Side-chain replacements in a minibinder for a Prevotellaceae sigma-70 factor

The target is an RNA polymerase sigma-70 factor from Prevotellaceae, or possibly one domain of it. Proteins of this family direct bacterial RNA polymerase to promoters.

Target sequence: MQFDEFYISWYSRAKRFARHYVLTDADAENMVQDVFLQLYEHWSALADATNITAYLFTSLRNRCLSTLRRQLKEQREHEQYCTEEVLMMQVRYGSLESMDTAFRDETDITERIRQAVDALPEQCRRVFVMHKLEGRCNKDVARELGITVNTVETQMKIAYRKLRCELRDCLPLLLLLV

The site is largely helical and mixes basic side chains with hydrophobic ones. The binder is a 74-residue miniprotein that meets it with its first two helices.

Starting binder sequence: MSEEIEEILKDAAEYIIEEFKKTGDLLKALTKLGGIYGLVVEKAKENGADDEEFMDRLRKYYEEAVEEVKKIAS

This is the structural model for those sequences.
């Protein structure tokens, strides 16, 4: 899959995801642009859609947490932030921080996401990767795999269920895939 | 699509409640529940899956999870 195709498929979703955690459009735009620049610079090394997507999820999560930590620290130092805004930042931080202590660094999170996708049954994994990670519509996936669109939809449901189980502590990231 | 959104809320709430039972951290549990609920609501709106019946179901799941946390804490 080419960078331009991934960018078109994922930029708006990544920005909307970031916007939930970072309350200004400017910060969300800057964050997503930085993530995609890093993806571009590492593109050949990441190789396939699963690695690229795992890197995207991890980078977005870590940048959102870093930004929220900084904003919450500034709020405590100034005591001039709107109470509603402070509560929203705390709620957003808490939901994203739920990625637990089992993750030591960015590499562990990326590998966990890759392992969860790789653990999907073969047909389920092929359908999921083609449709959600590579951005191909259900009809095209069904045609290429020689299956019905209904089968694509069923395999997607199985994939989501298995991923929810494997990634129970980072479920907000799965909202990128829905 | 709306089924996946709903299942994410259910599974996240279940995980948060399990975590709360281990840690006893009431404020963290309520904060995480509110966070995932807000994200799920926004995702439903983004996908156009935000009919009144579905949104009421999401709200009920959230409220039940909050009440369960409060019950355990009491």
């Amino acid at each position: 899959m080419q960078f331009d195709e991934f960018y078109i498929s994922w930029y708006s979703r990544a920005k909307r995801f970031a916007r939930h955690y970072v309350l200004t459009d400017a910060d969300a735009e800057n964050m997503v642009q930085d993530v995609f620049l890093q993806l571009y610079e590492h593109w050949s090394a990441l190789a396939d859609a699963t690695n690229i997507t795992a890197y995207l999820f991890t980078s977005l999560r870590n940048r959102c947490l870093s930004t929220l930590r900084r904003q919450l620290k500034e709020q405590r130092e100034h005591e001039q932030y709107c109470t509603e805004e402070v509560l929203m930042m705390q709620v957003r931080y808490g939901s994203l921080e739920s990625m637990d202590t089992a993750f030591r660094d960015e590499t562990d999170i990326t590998e966990r996401i890759r392992q969860a996708v790789d653990a999907l049954p073969e047909q389920c994994r092929r359908v999921f990767v083609m449709h959600k990670l590579e951005g191909r519509c259900n009809k095209d996936v069904a045609r290429e795999l020689g299956i019905t669109v209904n089968t694509v939809e069923t395999q997607m449901k199985i994939a989501y269920r298995k991923l929810r189980c494997e990634l129970r502590d980072c479920l907000p990231l799965l909202l990128l895939l829905v | 699509m709306s089924e996946e959104i709903e299942e994410i809320l259910k599974d996240a709430a279940e995980y948060i409640i399990e975590e709360f039972k281990k840690t006893g951290d009431l404020l963290k549990a309520l904060t995480k529940l509110g966070g995932i609920y807000g994200l799920v609501v926004e995702k439903a709106k983004e996908n156009g899956a935000d009919d009144e019946e579905f949104m009421d179901r999401l709200r009920k799941y959230y409220e039940e999870a909050v009440e369960e946390v409060k019950k355990i804490a009491s």

At the outset, binder helix 1 runs along the target's Lys157, Tyr160, Arg164, Arg168 and a leucine-rich stretch near the C-terminus. Helix 2 reaches the target's Arg16, His20, Tyr21, Val91 and Ser98. All structures and binding outcomes here are predicted by computation, and none is measured. Each mutant is made from the best design so far, called the incumbent, and compared with it.

Mutant 1. Asparagine goes in place of Asp11 in binder helix 1, where the aspartate rests against the target's Arg164 and forms a salt bridge with it. The mutant is predicted to bind far less tightly than the incumbent, and Asp11 stays. No reliable bound arrangement emerges, so there are no new contacts to inspect. Asparagine is nearly the same size as aspartate but neutral, which suggests that the missing charge is responsible.

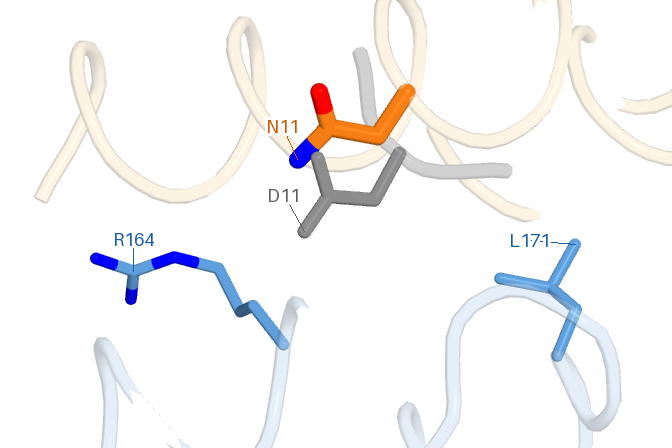
Asparagine in place of binder Asp11 near target Arg164 and Leu171, with the old side chain gray, the new one orange and target residues blue. Each close-up shows one of several predicted models, with close polar atoms joined by dashes; a bond that most other predictions lack is treated as absent in the text.

Mutant 2. Methionine goes in place of Glu42, a helix 2 residue that lies against the target's His20. The replacement weakens predicted binding and is dropped. The model cannot place this binder with confidence. A carboxylate may suit the basic surroundings better than a neutral, oily side chain, although the contact with His20 alone does not establish that.

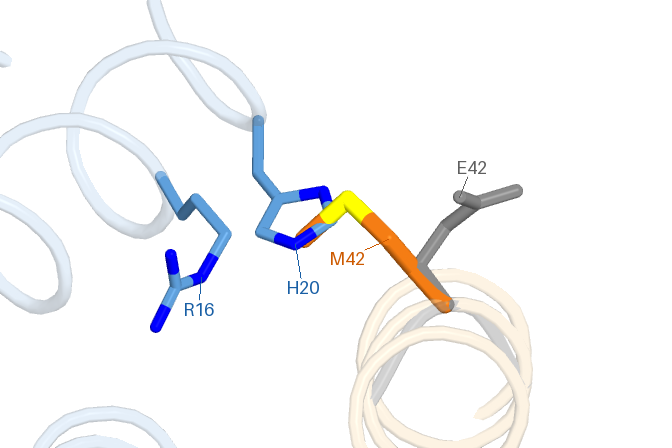
Methionine in place of binder Glu42, overlaid on the earlier design's pose, with target Arg16 and His20.

Mutant 3. Alanine goes in place of Glu7 in helix 1, which both touches the target's Arg164 and pairs with its charge. The modelled grip on the target tightens, and this mutant becomes the incumbent.

Ala7 still touches Arg164, without the salt bridge. The binder's Tyr15, Glu19 and Lys32 all gain contact with target Met99, while binder Ile8 leaves Arg164 and binder Thr31 leaves Val91. With Asp11 already pairing with the arginine, the glutamate's charge may be redundant, and a small, helix-favoring alanine may let the binder settle more comfortably.

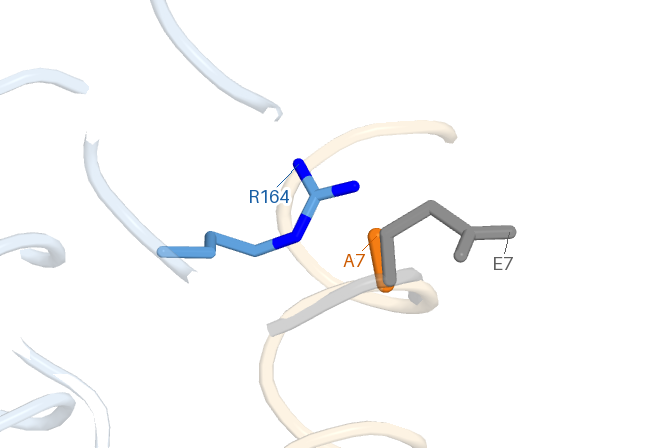
Alanine in place of binder Glu7, beside target Arg164.

Mutant 4. Serine goes in place of Ile8, the helix 1 residue that nestles against the target's Leu174 and Leu175. With this replacement the binder is expected to bind much less strongly, so Ile8 is kept. The prediction yields no dependable complex. A short, polar serine probably leaves the leucines uncovered, giving up the benefit of burying hydrophobic surfaces together.

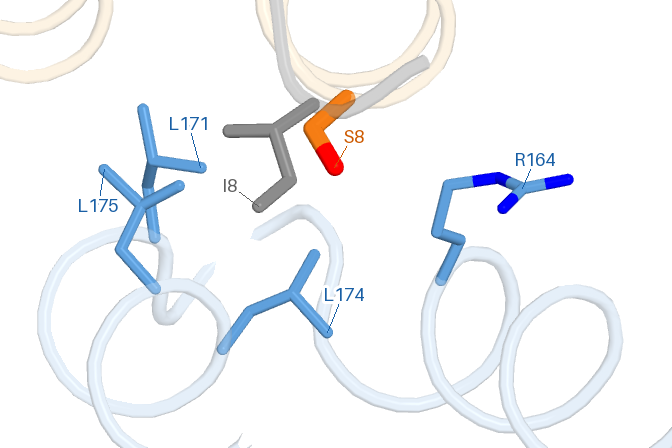
Serine in place of binder Ile8, with target Arg164, Leu171, Leu174 and Leu175.

Mutant 5. Arginine goes in place of Tyr15 in helix 1, which contacts the target's Met99, Arg168 and Asp169. Computed binding strength seems far lower than the incumbent's, and the tyrosine remains.

Arg15 still reaches Arg168 and Asp169, but it loses Met99 and puts a positive charge close to Arg168. The salt bridges from binder Glu18 to Arg168 and from binder Glu3 to Lys157 both disappear. New contacts from the binder's Thr31, Ile36 and Leu39 evidently do not compensate. Charge repulsion and the loss of the aromatic ring are both plausible causes.

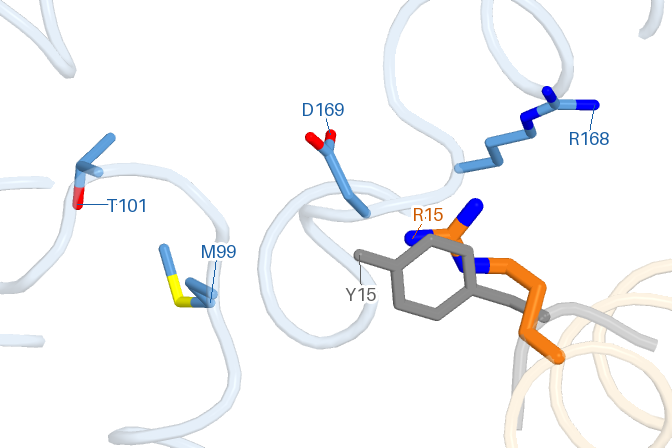
Arginine in place of binder Tyr15, with target Met99, Thr101, Arg168 and Asp169.

Mutant 6. Isoleucine goes in place of Glu4, near the start of helix 1. In the incumbent, this glutamate lies along the target's Tyr160 and Val178 and makes a salt bridge to Arg164. The mutant should bind less tightly, according to the prediction, and is set aside.

Of those partners, Ile4 keeps only Tyr160. Contacts also shuffle elsewhere, with binder Glu19 and Lys32 losing target Met99 and binder Thr31 regaining Val91. Glutamate probably fits because its carbon stem can lie on nonpolar neighbors while its tip pairs with arginine, a combination isoleucine cannot offer.

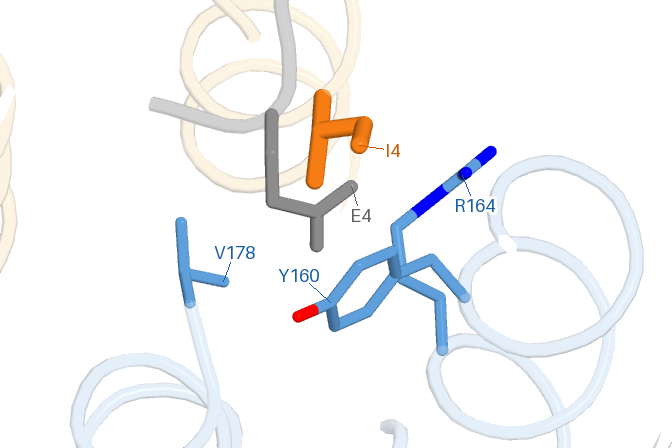
Isoleucine in place of binder Glu4, with target Tyr160, Arg164 and Val178.

Mutant 7. Glutamate goes in place of the binder's Asp11, which touches and forms a salt bridge with target Arg164. The replacement has little or no effect on predicted binding, so the incumbent stands. Glu11 preserves both interactions, and the only loss is the contact of binder Glu19 with target Met99. Taken with the asparagine mutant, this implies that position 11 needs a negative charge and tolerates some extra length.

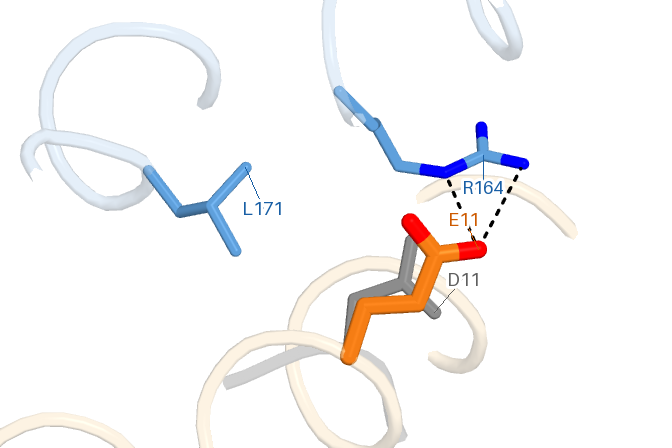
Glutamate in place of binder Asp11, with target Arg164 and Leu171.

Mutant 8. Tyrosine goes in place of Lys32 in helix 2, which rests on the target's Gly94 and Met99. The predicted grip loosens sharply, and the replacement is discarded. No trustworthy binding pose is found. Glycine has no side chain, so the lysine lies close to the target's helical backbone, where a broad, rigid ring may be hard to accommodate.

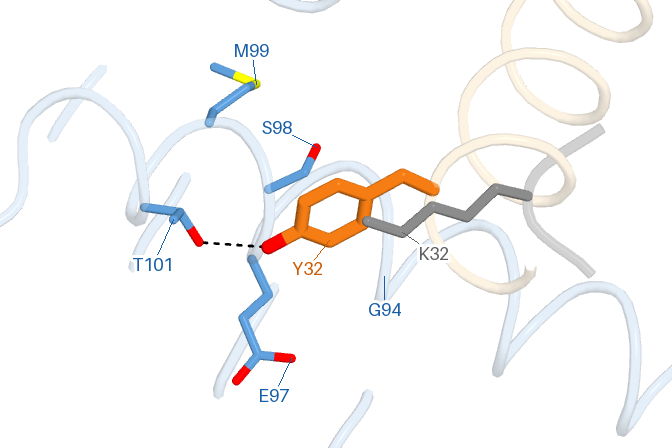
Tyrosine in place of binder Lys32, with target Gly94, Glu97, Ser98 and Met99.

Mutant 9. Valine goes in place of Lys43 in helix 2. The lysine touches the target's Leu175 and Val178 and hydrogen-bonds to their backbone, while sitting near the like charge of Arg16. Edited this way, the binder is expected to bind about as strongly as before, and Lys43 is retained.

Val43 touches only Leu175, and binder Glu4 loses contact with Val178. Relief from the repulsion with Arg16 may offset the lost hydrogen bonding, or those bonds may simply contribute little.

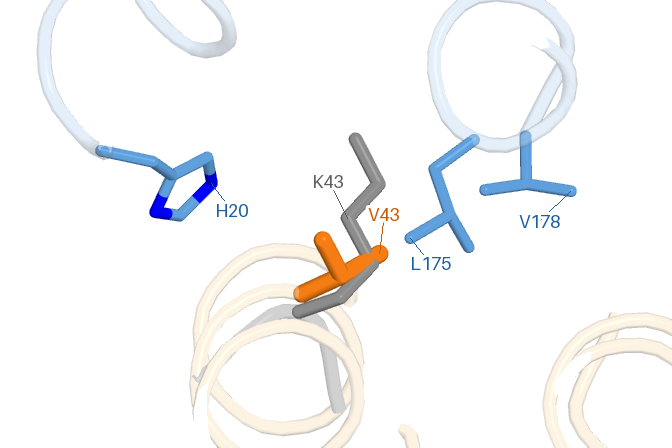
Valine in place of binder Lys43, with target His20, Leu175 and Val178.

Mutant 10. Isoleucine goes in place of the binder's Lys32, the neighbor of target Gly94 and Met99. Predicted binding strength seems lower than for the incumbent, which is unchanged. Ile32 keeps Met99 and trades Gly94 for Ser98, while binder Leu39 loses a contact with target Arg92. Like tyrosine, isoleucine is uncharged and less flexible than lysine, and either difference could matter near the target's acidic Glu97.

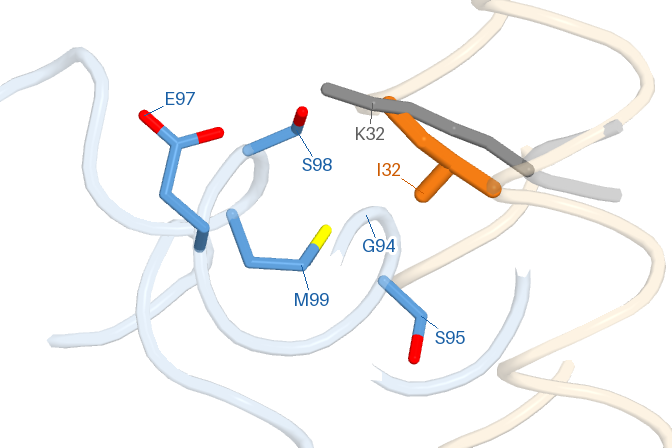
Isoleucine in place of binder Lys32, with target Gly94, Ser95, Glu97, Ser98 and Met99.

Mutant 11. Lysine goes in place of the binder's Glu42, reversing the charge that lies against target His20. This mutant is computed to bind far less tightly and is not carried forward.

Lys42 still touches His20 but brings its positive charge near target Arg92. The binder's Tyr15, Glu19 and Lys32 all lose Met99. Removing the negative charge with methionine is unfavorable and reversing it is also costly, so this position appears to prefer an acid.

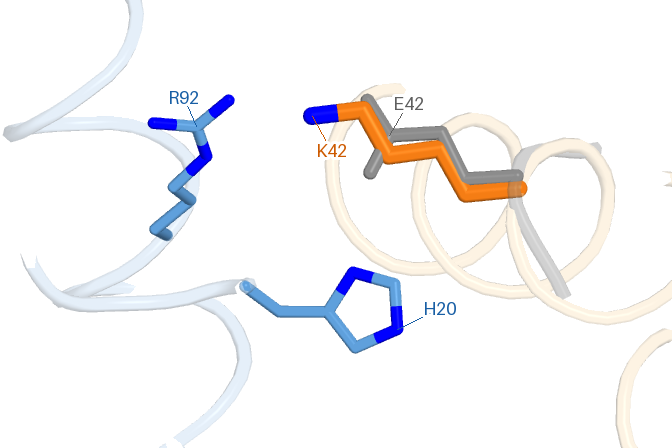
Lysine in place of binder Glu42, with target His20 and Arg92.

Mutant 12. Valine goes in place of Ala7, the helix 1 residue that now touches target Arg164. The replacement greatly weakens modelled binding, and alanine stays. The complex is too uncertain to read contacts from. Size alone is an unlikely explanation, since the larger glutamate allows a bound pose in the starting design. Valine branches right beside the backbone, which may crowd the arginine or destabilize the helix.

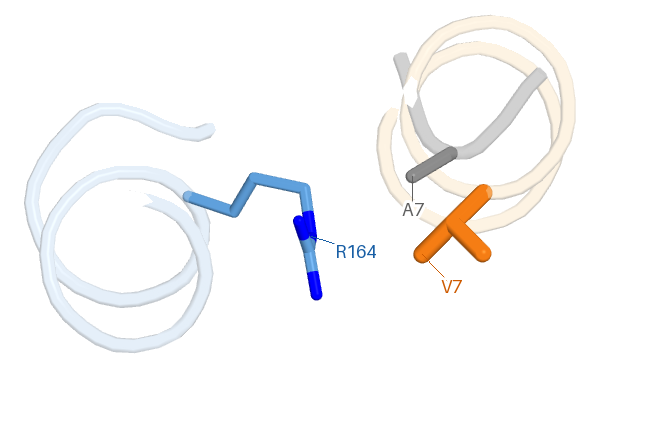
Valine in place of binder Ala7, beside target Arg164.

Mutant 13. Leucine goes in place of the binder's Lys32, again at the contact with target Gly94 and Met99. The computed grip loosens greatly, and the lysine is kept.

Leu32 only grazes Gly94, Ser95 and Ser98, and binder Tyr15 and Glu19 lose Met99 as well. Leucine favors helices, so poor helix formation cannot explain all the results here. Lysine's slender reach or its charge is the likelier advantage, though the contacts do not explain why leucine fares worse than isoleucine.

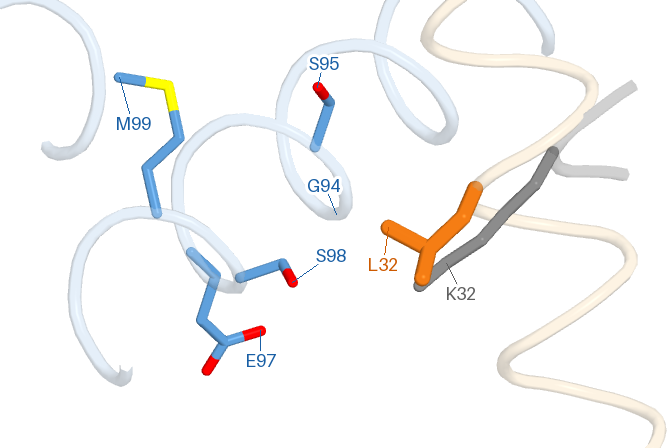
Leucine in place of binder Lys32, with target Gly94, Ser95, Glu97, Ser98 and Met99.

Mutant 14. Methionine goes in place of Lys45, a helix 2 residue with no consistent target contact. With this replacement the binder is predicted to bind more strongly, and the mutant becomes the incumbent.

The binder shifts on the target, and Met45 settles against Trp10, Arg13, Arg16 and Phe57. The binder's Leu27 and Leu30 gain target Val91 and its Ile8 regains Arg164, while its Tyr15, Glu19 and Lys32 give up Met99. Flexible, neutral methionine can lie against aromatic rings and arginine stems, where lysine's charge would probably be repelled. Some of the gain may come from the new pose as a whole.

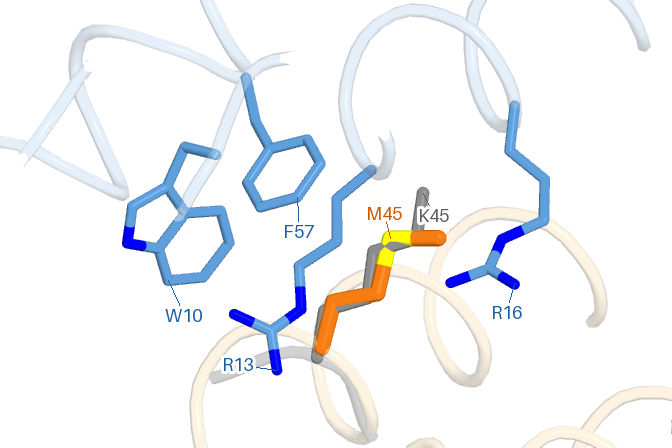
Methionine in place of binder Lys45, with the old binder overlaid on the new pose, among target Trp10, Arg13, Arg16 and Phe57.

Mutant 15. Isoleucine goes in place of Leu39 in helix 2, which in the shifted pose contacts the target's Met99 and Pro172. Modelled binding strength seems lower than the incumbent's, so Leu39 stays.

Ile39 keeps both partners and adds Leu175, but binder Glu42 loses the contacts it now makes with target Phe17 and Met99. Moving the branch nearer the backbone may nudge the helix enough to disturb the next turn, outweighing the added contact.

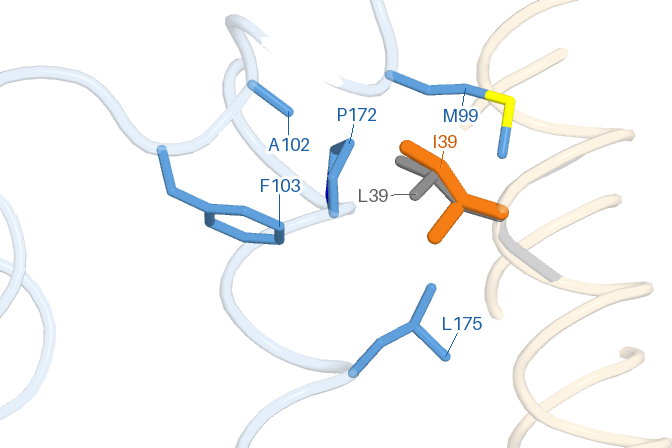
Isoleucine in place of binder Leu39, with target Met99, Ala102, Phe103, Pro172 and Leu175.

The best design overall is mutant 14, which carries alanine in place of Glu7 and methionine in place of Lys45. It is predicted to bind far better than the starting design, with a confidently modelled interface.

Final binder sequence: MSEEIEAILKDAAEYIIEEFKKTGDLLKALTKLGGIYGLVVEKAMENGADDEEFMDRLRKYYEEAVEEVKKIAS

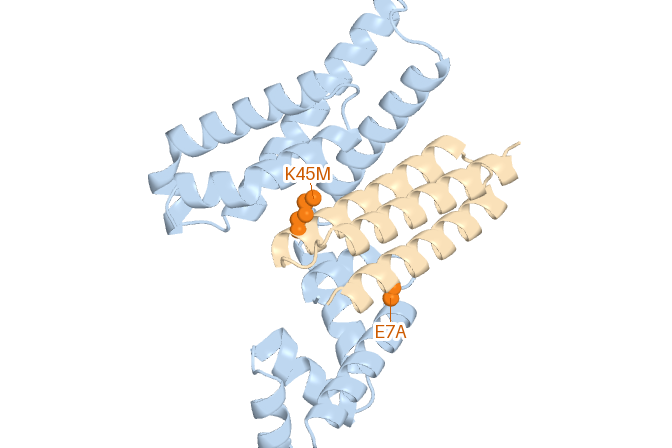
The whole final complex, with the target pale blue, the binder pale orange and the side chains that differ from the start as orange spheres.

On binder helix 1, the predictions favor acids at positions 4 and 11 to pair with target Arg164, with either aspartate or glutamate serving at 11. Between them they favor a small alanine at 7 and a hydrophobic isoleucine at 8, against target Leu174 and Leu175. Tyrosine is preferred to arginine at 15, beside target Arg168.

On helix 2, they favor leucine at 39 against target Met99 and Pro172, and methionine at 45 against Trp10, Phe57 and the neighboring arginines. Glutamate is favored at 42, where it pairs with target Arg61 in the final pose, while position 43 accepts lysine or valine. Lysine is preferred at 32, although it has no steady contact in the final complex. The preferences at 32, 42 and 43 come from before the pose shifts and may not transfer fully.

The predictions argue against positive charge facing the target's arginines at binder positions 15, 42 and 45, neutral side chains at 4, 11 or 42, and a small polar one at 8. They also disfavor branching next to the backbone at 7 or 39, and bulky hydrophobic replacements at 32.